Side-chain edits in a nanobody against a YdhG-like domain-containing protein

The target is a YdhG-like domain-containing protein.

Target sequence: MNKKVLEYINKQKPSQKEIIERLRDIILRTYPDIEEELKMGVPWYEGKYYIVGLKDHVNLGFSIEGLSEEEKKLFEGTGKTMKHIKIFSPEEINEEKIVKLLKVVRKV

Starting nanobody, numbered sequentially along its chain: EVQLVESGGGLVQPGRSLTLSCAASGFTVSDATVGWYRQAPGKQRELVAAIFDEDTAYADSVKGRFTISRDNAKNSIYLQMNSLRPEDTALYYCAAVRLGETSLYWGQGTQVTVSS

Co-folded model of the target and the binder:
């Protein structure tokens, strides 16, 4: 368990904390050997994913390097190297969708 | 060769402002996650602010007072520091991690001292 990541999570407002914990759990269950670290103040996963708590939602970030234009449409944001999805509440978390997005990114 | 060069540090009175600049070379700042860290005497280096794509993160102690920005045309990162406090006294480092890499690149730092 990464202590710095757990400290980050414990500082979050309760609703964001729950969302971040569930997203982290999904990532770790999908890829049990994935490297987790606190980088630039937030949890990162092998440079492919990040999780950031914001004022009223959580962003799950994804590397879009090597993705087709159709694959990039699955994500939100205007970044050239990273895009994201926004999650406003725990009820919005669809694990099957999250796992699909994780796999789209990692296979490239 | 990747280089990050900070500037803009100095001695200021509490309540005043400073702008730190970081010129990057050897990579394009839009292709990296970039940020500012600081290290006060006797303390661990801590994140101040970072930019991930269009997301930003700030340390709680600086929220509402500091603003990070990026100028892709000048390949530079900035930290606008308003309402400075003695507790903001530290060596400030520009940092970057390039896409696909795990290690941070660091500048040499610029000293900010807030004292009456």
């Amino acid at each position: 368990m990464n202590k710095k990541v757990l400290e980050y999570i414990n500082k979050q407002k309760p609703s964001q904390k729950e969302i971040i914990e569930r997203l982290r759990d999904i990532i770790l269950r999908t890829y049990p050997d994935i490297e987790e670290e606190l980088k630039m103040g937030v949890p990162w996963y092998e440079g492919k994913y990040y999780i950031v708590g914001l004022k009223d939602h959580v962003n799950l970030g994804f590397s879009i390097e090597g993705l087709s234009e159709e694959e990039k449409k699955l994500f939100e944001g205007t970044g050239k190297t990273m895009k994201h999805i926004k999650i406003f509440s725990p009820e919005e978390i669809n694990e099957e969708k999250i796992v699909k997005l994780l796999k789209v990114v990692r296979k490239v | 060769e990747v280089q990050l060069v900070e500037s803009g540090g100095g001695l200021v009175q509490p309540g005043r402002s400073l702008t730190l600049s970081c010129a990057a070379s050897g990579f394009t700042v839009s292709d990296a996650t970039v940020g500012w860290y600081r290290q006060a005497p006797g303390k661990q280096r801590e994140l101040v602010a970072a930019i991930f794509d269009e997301d930003t993160a700030y340390a709680d102690s600086v929220k509402g007072r500091f603003t990070i920005s990026r100028d892709n045309a000048k390949n530079s990162i900035y930290l606008q520091m308003n309402s400075l406090r003695p507790e903001d006294t530290a060596l400030y480092y520009c940092a970057a991690v390039r896409l696909g890499e795990t290690s941070l690149y660091w500048g040499q730092g610029t000293q900010v001292t807030v004292s009456s």

All structures here are models, and the effects on binding are computed estimates that no experiment has tested.

Trial 1 makes the edit F52I in CDR2 of the starting nanobody, the initial working design. Binder Phe52 lies against target Met40, Val42, Trp44 and Tyr50. The predicted affinity of the variant, set against the working design, comes out behind. No reliable bound arrangement emerges, so new contacts cannot be read. In this setting, the smaller isoleucine may cover too little of the hydrophobic patch.

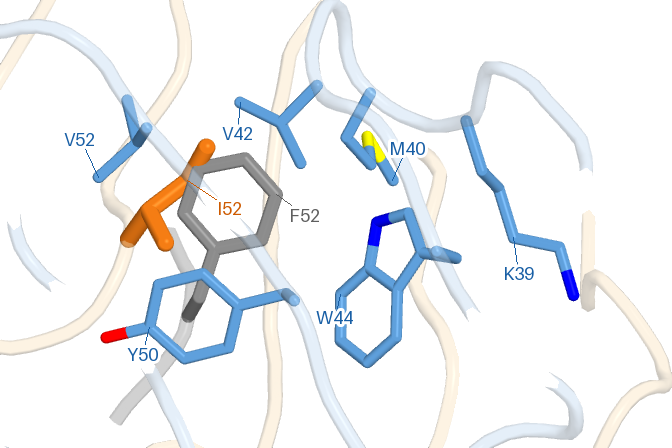
F52I near target Met40, Val42, Trp44 and Tyr50, with the old side chain gray, the new one orange and target residues blue. Only one of the repeated predictions is pictured each time, with dashes for its possible hydrogen bonds; a bond that most other predictions lack is treated as absent in the text.

Trial 2 tests A50L+F52Y in CDR2. Binder Ala50 touches target Met40, part of the patch under Phe52. From what the model says, the pair likely diminishes binding greatly. The variant has no dependable placement on the target. Both edits add bulk, so crowding is plausible, but this trial cannot separate them.

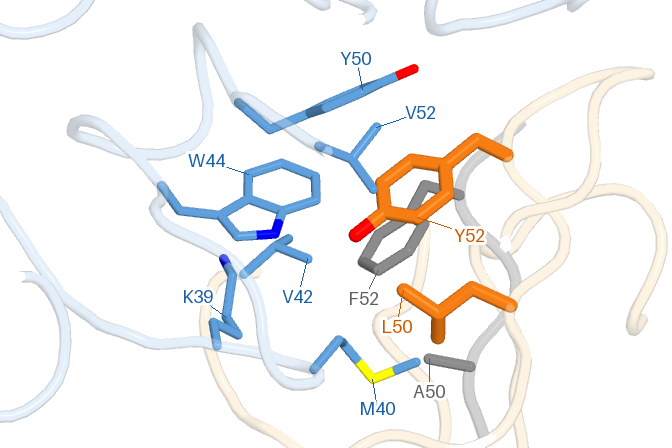
A50L+F52Y beside target Met40, Val42, Trp44 and Tyr50.

Trial 3 takes A50L alone, enlarging the methyl side chain that meets target Met40. As long as A50L is included, the binder is expected to fall far short of the working design. The complex is again uncertain. Leucine is enough to cause a large loss, probably by occupying space the methionine needs, while the effect of F52Y remains unknown.

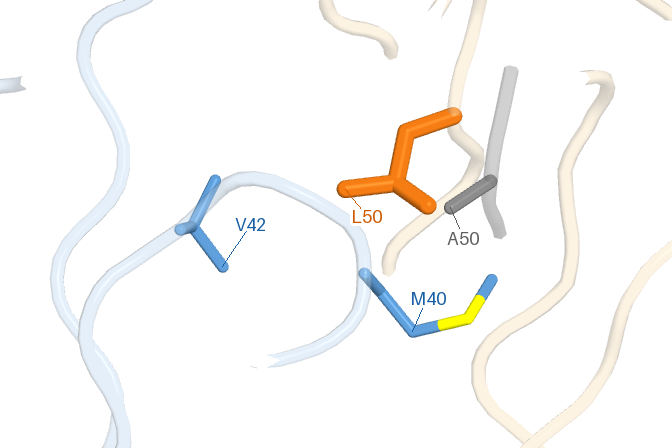
A50L beside target Met40 and Val42.

Trial 4 introduces T56Y+A57Y in CDR2, where binder Thr56 grazes target Leu54 and binder Ala57 grazes target Val42. The variant's modeled affinity comes out far behind that of the working design. The model cannot place it reliably. Two aromatic rings may be more than this stretch can accommodate, though either edit could be responsible.

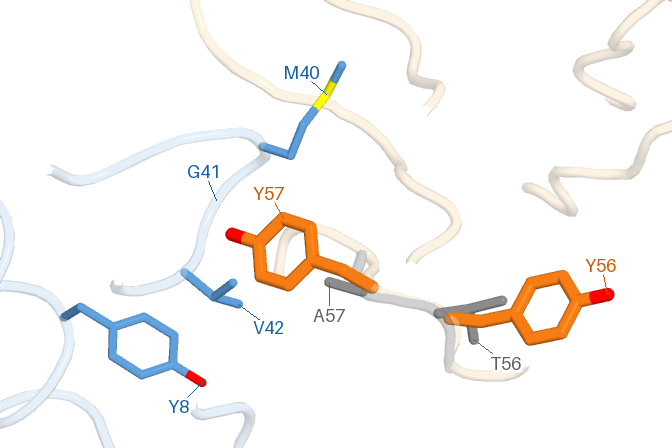
T56Y+A57Y, laid onto the earlier design's pose, near target Tyr8, Met40, Gly41 and Val42.

Trial 5 combines E54R+L104F. Binder Glu54 in CDR2 rests against target His84, and Leu104 in CDR3 against target Lys39 and Met40. According to the model, the combination likely weakens binding severely. Without a trustworthy complex, the charge reversal cannot be distinguished from the added ring as the cause.

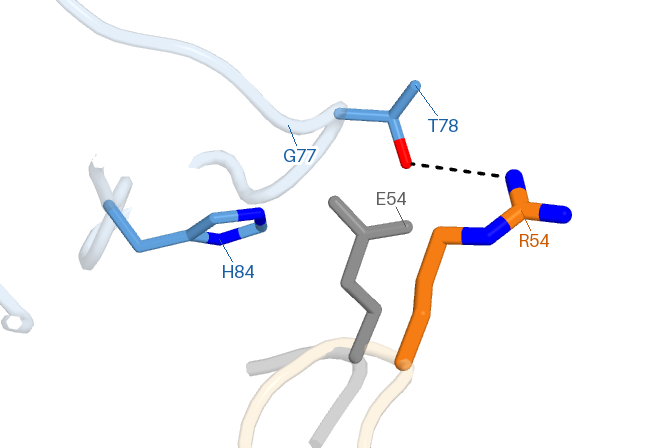
E54R near target Gly77, Thr78 and His84.

Trial 6 tests E54R+E101T, again changing the residue beside target His84, along with Glu101 in CDR3, which only brushes target Lys39. With these edits, the binder is predicted to track the working design closely, and neither is kept. Binder Arg54 touches and hydrogen-bonds to target Thr78, Thr101 stays peripheral, and binder Asp53 loses contact with target Met82. Arginine thus seems tolerable, which points to L104F as the likelier cause of the previous loss.

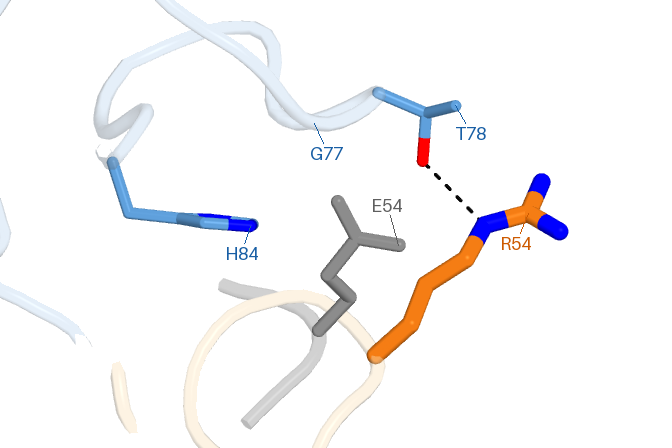
E54R alongside target Gly77, Thr78 and His84.

Trial 7 makes T28A+A57I. Thr28 in CDR1 has no lasting contact with the target, and Ala57 in CDR2 just reaches target Val42. The variant's predicted affinity comes out ahead, and it becomes the working design. Binder Ala28 still makes no steady contact, whereas Ile57 lightly touches target Met40, Val42, Val52, Gly53 and Leu54. Binder Asp53 gives up its contact with target Met82. Isoleucine's wider reach over a nonpolar surface is a plausible explanation, although neither edit is tested alone.

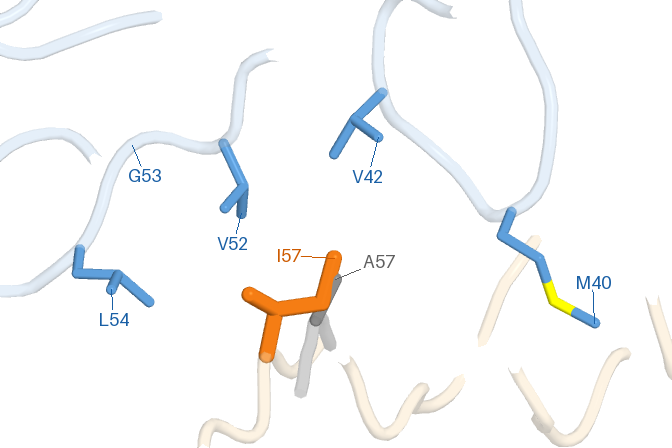
A57I among target Met40, Val42, Val52, Gly53 and Leu54.

Trial 8 applies T33Y+D53G. Thr33 in CDR1 sits against target Met40 and Trp44, while Asp53 in CDR2 now hydrogen-bonds to target His84 and the backbone of Thr78 and Gly79. The model suggests that the pair diminishes binding. Binder Tyr33 keeps target Trp44 but exchanges Met40 for Met82, binder Gly53 makes no steady contact, and binder Asp31 loses a backbone hydrogen bond to target Thr81. Either the missing polar links or the altered packing could account for the decline.

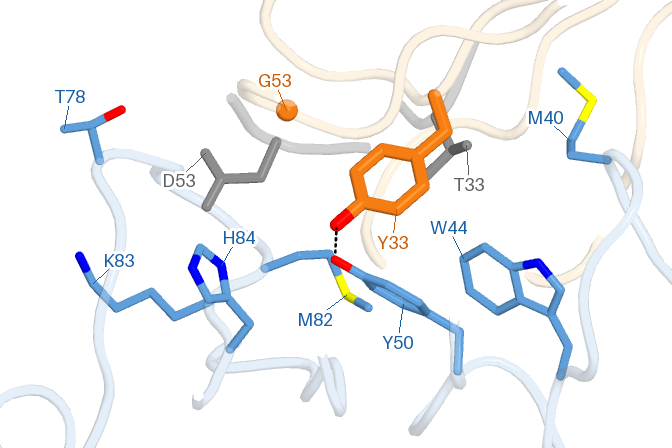
T33Y+D53G near target Met40, Trp44, Thr78, Met82 and His84.

Trial 9 tests D31Y+E54N. Asp31 in CDR1 touches target Thr81 and makes a backbone hydrogen bond to it, and Glu54 in CDR2 meets target His84. With both edits, the binder is expected to stay level with the working design, which is retained. Binder Tyr31 lies against target Lys80 and Thr81 without that bond, while binder Asn54 hydrogen-bonds to the backbone and side chain of target Thr78. The gains and losses may simply cancel.

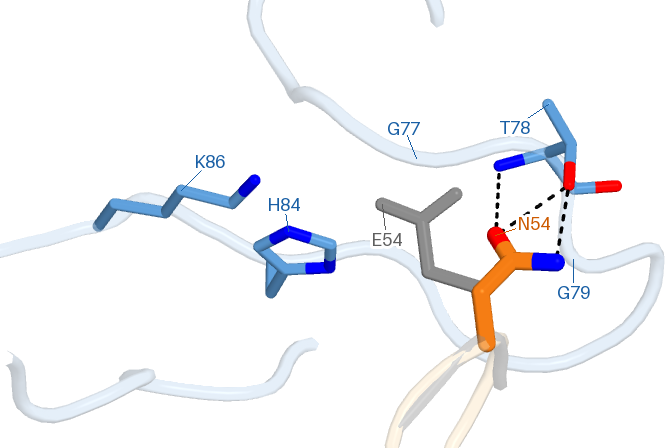
E54N near target Gly77, Thr78, Gly79 and His84.

Trial 10 makes D53E, lengthening the CDR2 residue that bonds to target His84 and the backbone of Thr78 and Gly79. Set against the working design, the computed affinity comes out ahead, and the edit is carried forward. Binder Glu53 hydrogen-bonds to target Tyr50 and His84 and lies along Met82, Lys83 and His84. Binder Leu99 also gains contact with target Met82. Since the charge is unchanged, the benefit probably comes from reach: one more methylene brings the carboxylate to the tyrosine and adds packing surface.

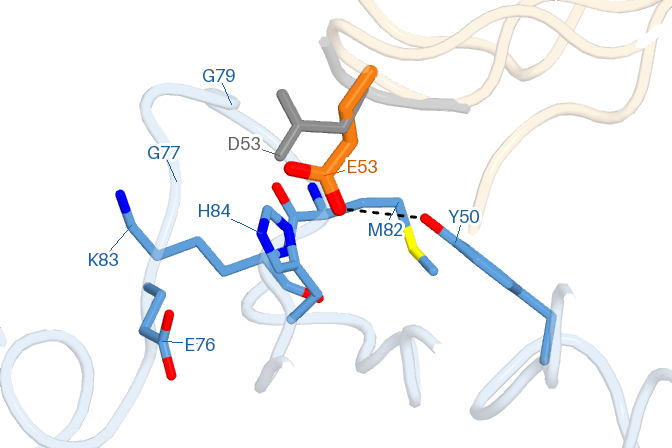
D53E among target Tyr50, Met82, Lys83 and His84.

Trial 11 introduces G35I+T56S. Gly35 in CDR1 has only glancing contact with target Met40, as does Thr56 in CDR2 with target Leu54. From what the model says, the pair likely reduces binding sharply. No credible complex results. Replacing a hydrogen with a branched side chain may crowd the methionine or disturb the nanobody's own packing, though T56S cannot be excluded.

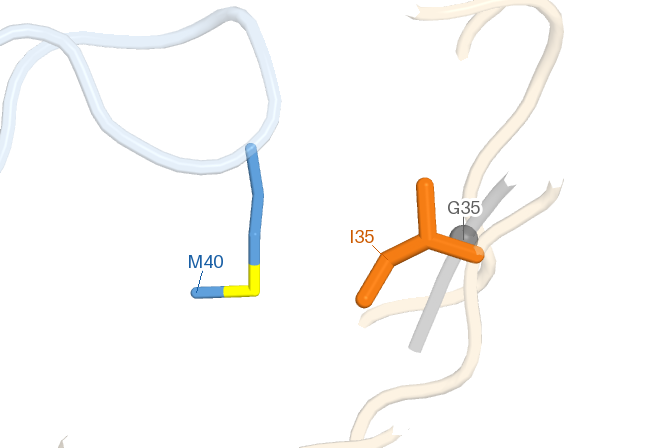
G35I beside target Met40.

Trial 12 tests S30T+A95I. Ser30 in CDR1 has no stable target partner, and Ala95 in CDR3 just reaches target Met40. As long as both edits are present, the binder is predicted to underperform the working design. Binder Thr30 gains no partner. Ile95 presses against the methionine, but binder Ala50 loses its own contact there, and binder Asp31 no longer packs against target Thr81. The added bulk appears to displace existing contacts.

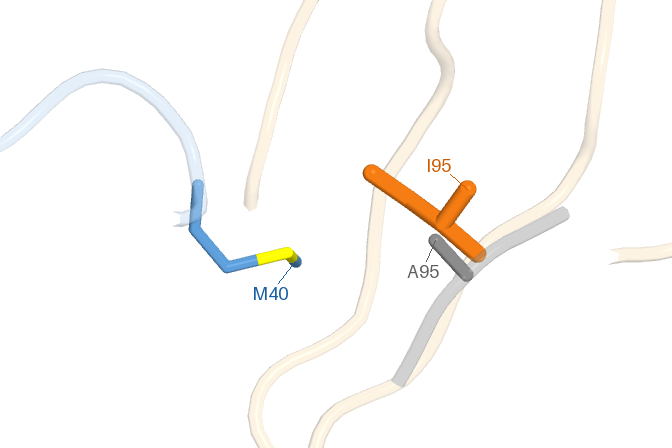
A95I next to target Met40.

Trial 13 combines F52I+V97L. Phe52 in CDR2 covers target Met40, Val42, Trp44 and Tyr50, and Val97 in CDR3 touches target Lys39, Met40 and Trp44. The variant's predicted affinity comes out ahead, and both edits enter the working design. Binder Ile52 retains target Val42 and Tyr50, and Leu97 retains target Lys39 and Trp44. Binder Ile57 gains target Gly41, while binder Leu104 loses target Lys39.

F52I alone is unfavorable in trial 1, so its effect may depend on its surroundings. The longer Leu97 could compensate near the tryptophan for the missing ring, but the edits adopted in between could also matter, and the contacts do not settle the question.

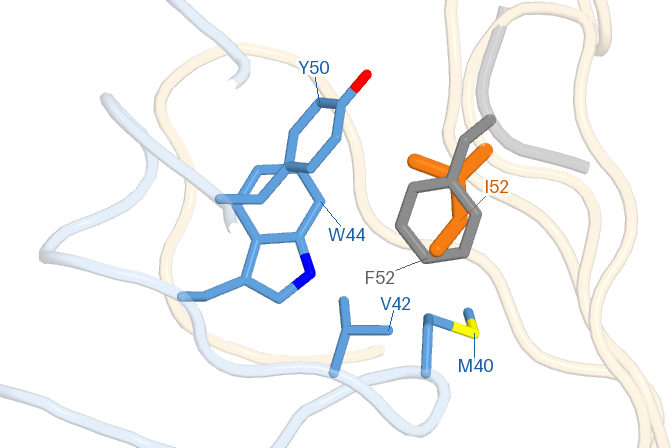
F52I against target Met40, Val42, Trp44 and Tyr50.

Trial 14 makes V34F+L99I. Val34 in CDR1 skims target Met40, and Leu99 in CDR3 rests on target Glu65, Thr81 and Met82. The model indicates that the pair likely weakens binding. Both new residues keep the same partners, but binder Leu104 loses target Met40. An indirect shift in packing is possible, with neither edit singled out.

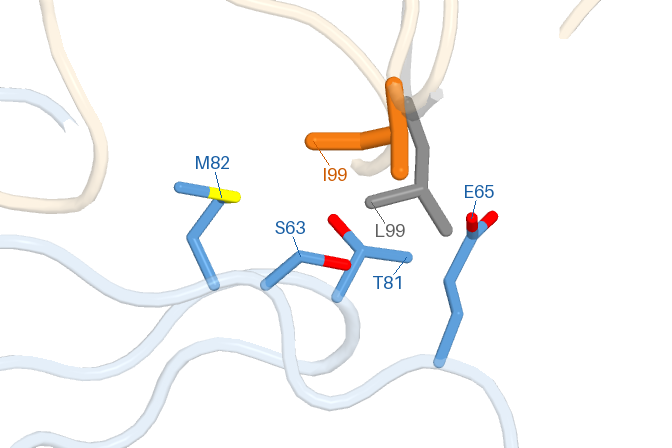
L99I near target Ser63, Glu65, Thr81 and Met82.

Trial 15 replaces two CDR2 acids with E54L+D55V. Binder Glu54 now only brushes target Gly77, Thr78 and His84, while Asp55 touches target Leu54 and hydrogen-bonds to target Asn59. With this pair, the binder is expected to trail the working design. The new leucine scarcely reaches target Thr78, and the valine keeps the packing but cannot form the hydrogen bond. Nonpolar side chains may be poorly suited to this partly polar surface.

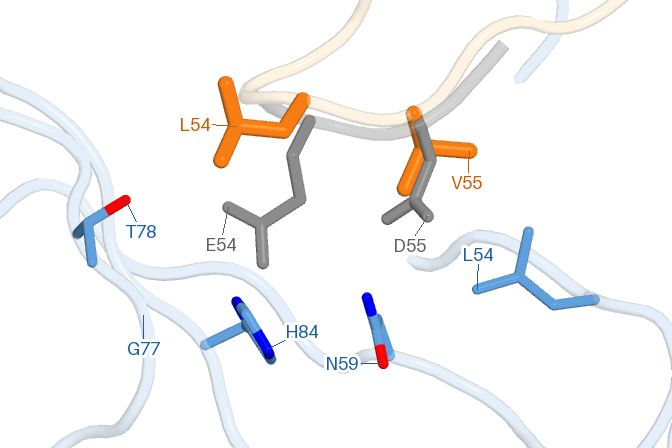
E54L+D55V near target Leu54, Asn59, Thr78 and His84.

Trial 16 tests E53A+I57N in CDR2. Binder Glu53 bonds to target Tyr50 and His84 and lies along Met82 and Lys83, while binder Ile57 rests on target Gly41. The modeled affinity comes out behind that of the working design. Binder Ala53 only grazes target Tyr50 and Met82, and binder Asn57 hydrogen-bonds to the backbone of target Met40. That bond probably cannot repay the lost glutamate interactions and isoleucine packing.

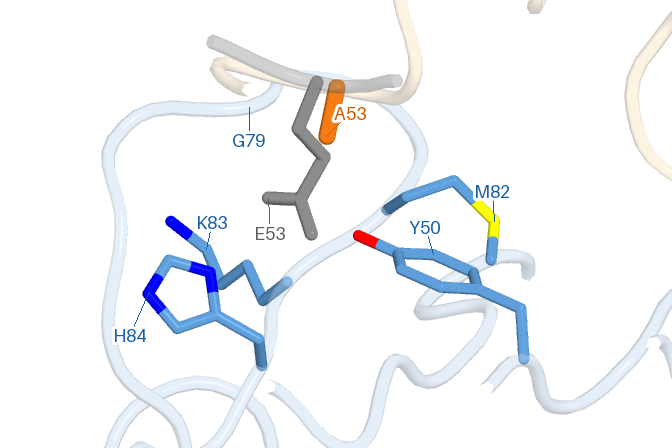
E53A among target Tyr50, Met82, Lys83 and His84.

Trial 17 applies I52V+L104Y. Ile52 in CDR2 contacts target Val42 and Tyr50, and Leu104 in CDR3 contacts target Met40. By the model's account, the pair likely diminishes binding. The new valine keeps only target Tyr50, and binder Ile57 shifts from target Gly41 to Val42. Binder Tyr104 lies against target Lys39 and bonds to the Met40 backbone instead of packing against that residue. Either edit may loosen the hydrophobic fit.

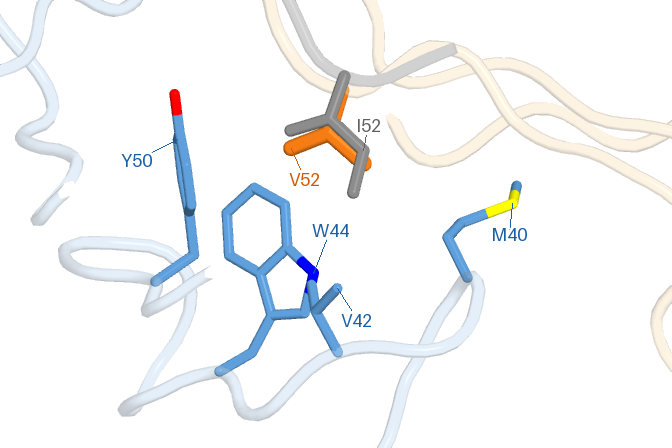
I52V beside target Met40, Val42, Trp44 and Tyr50.

Trial 18 introduces T102R+S103P in CDR3. Binder Thr102 makes a backbone hydrogen bond to target Lys39, which Ser103 touches lightly. With these edits, the binder is predicted to match the working design closely, and they are not adopted. Binder Arg102 preserves the bond and adds a salt bridge to target Glu35, while Pro103 remains marginal. Surface salt bridges often yield little because both charges must shed water, which may apply here.

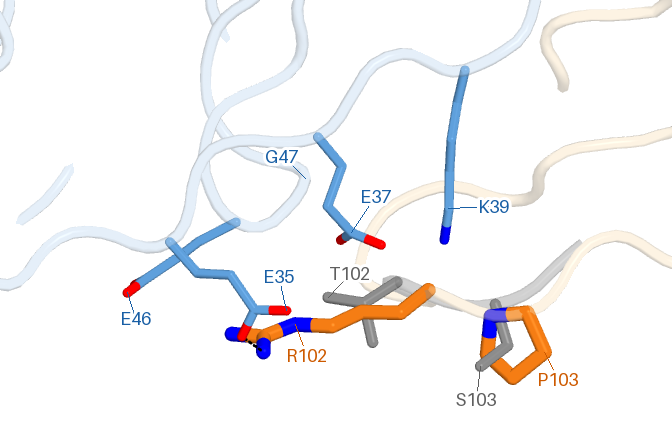
T102R+S103P near target Glu35, Glu37 and Lys39.

Trial 19 makes D55E in CDR2, where binder Asp55 touches target Leu54 and bonds to target Asn59. The predicted affinity comes out about even, so the working design stands. Binder Glu55 keeps the packing but loses the hydrogen bond. That bond therefore seems dispensable, and the decline in trial 15 may instead reflect lost charge or polarity.

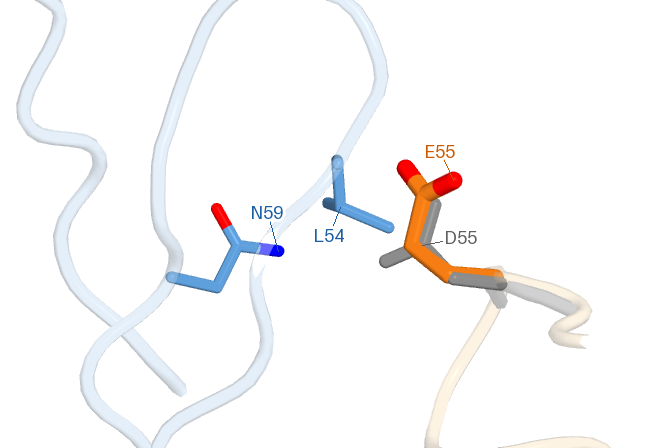
D55E beside target Leu54 and Asn59.

The best design overall is that of trial 13, which carries T28A+F52I+D53E+A57I+V97L. It is predicted to bind far better than the starting nanobody, and its interface is modeled with confidence.

Final sequence: EVQLVESGGGLVQPGRSLTLSCAASGFAVSDATVGWYRQAPGKQRELVAAIIEEDTIYADSVKGRFTISRDNAKNSIYLQMNSLRPEDTALYYCAALRLGETSLYWGQGTQVTVSS

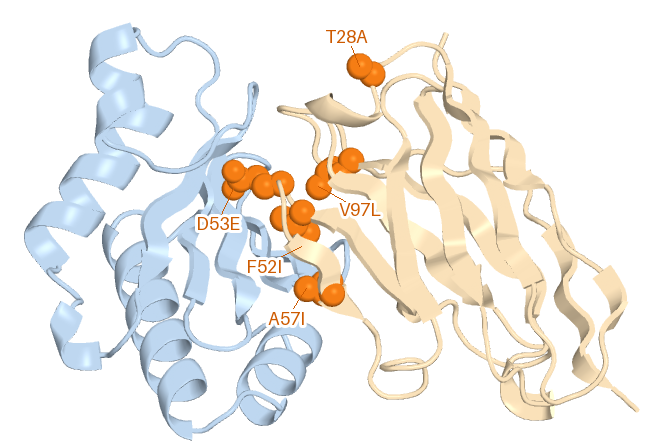
The whole final complex, with the target pale blue, the binder pale orange and the side chains that differ from the start as orange spheres.

The predictions favor a binder that surrounds target Met40 without crowding it. Binder Thr33, Ala50 and Leu104 do this together with framework Tyr37 and Leu47, and Tyr37 also bonds to the methionine's backbone. Binder position 50 is best kept small, as probably are 35 and 95. Nearby, the favored combination is aliphatic: binder Ile52 on target Val42 and Tyr50, Ile57 on target Gly41, Leu97 on target Lys39 and Trp44, and Leu99 on target Glu65, Thr81 and Met82.

The clearest polar preference is glutamate at binder position 53, long enough to bridge target Tyr50 and His84. Binder Asp31 and Thr102 add backbone hydrogen bonds, while position 54 accepts several polar residues and 55 accepts either acid. On the evidence of paired edits, the predictions discourage truncating binder residue 53, making 54 and 55 both hydrophobic, and placing aromatic rings at 104 or at 56 and 57 together.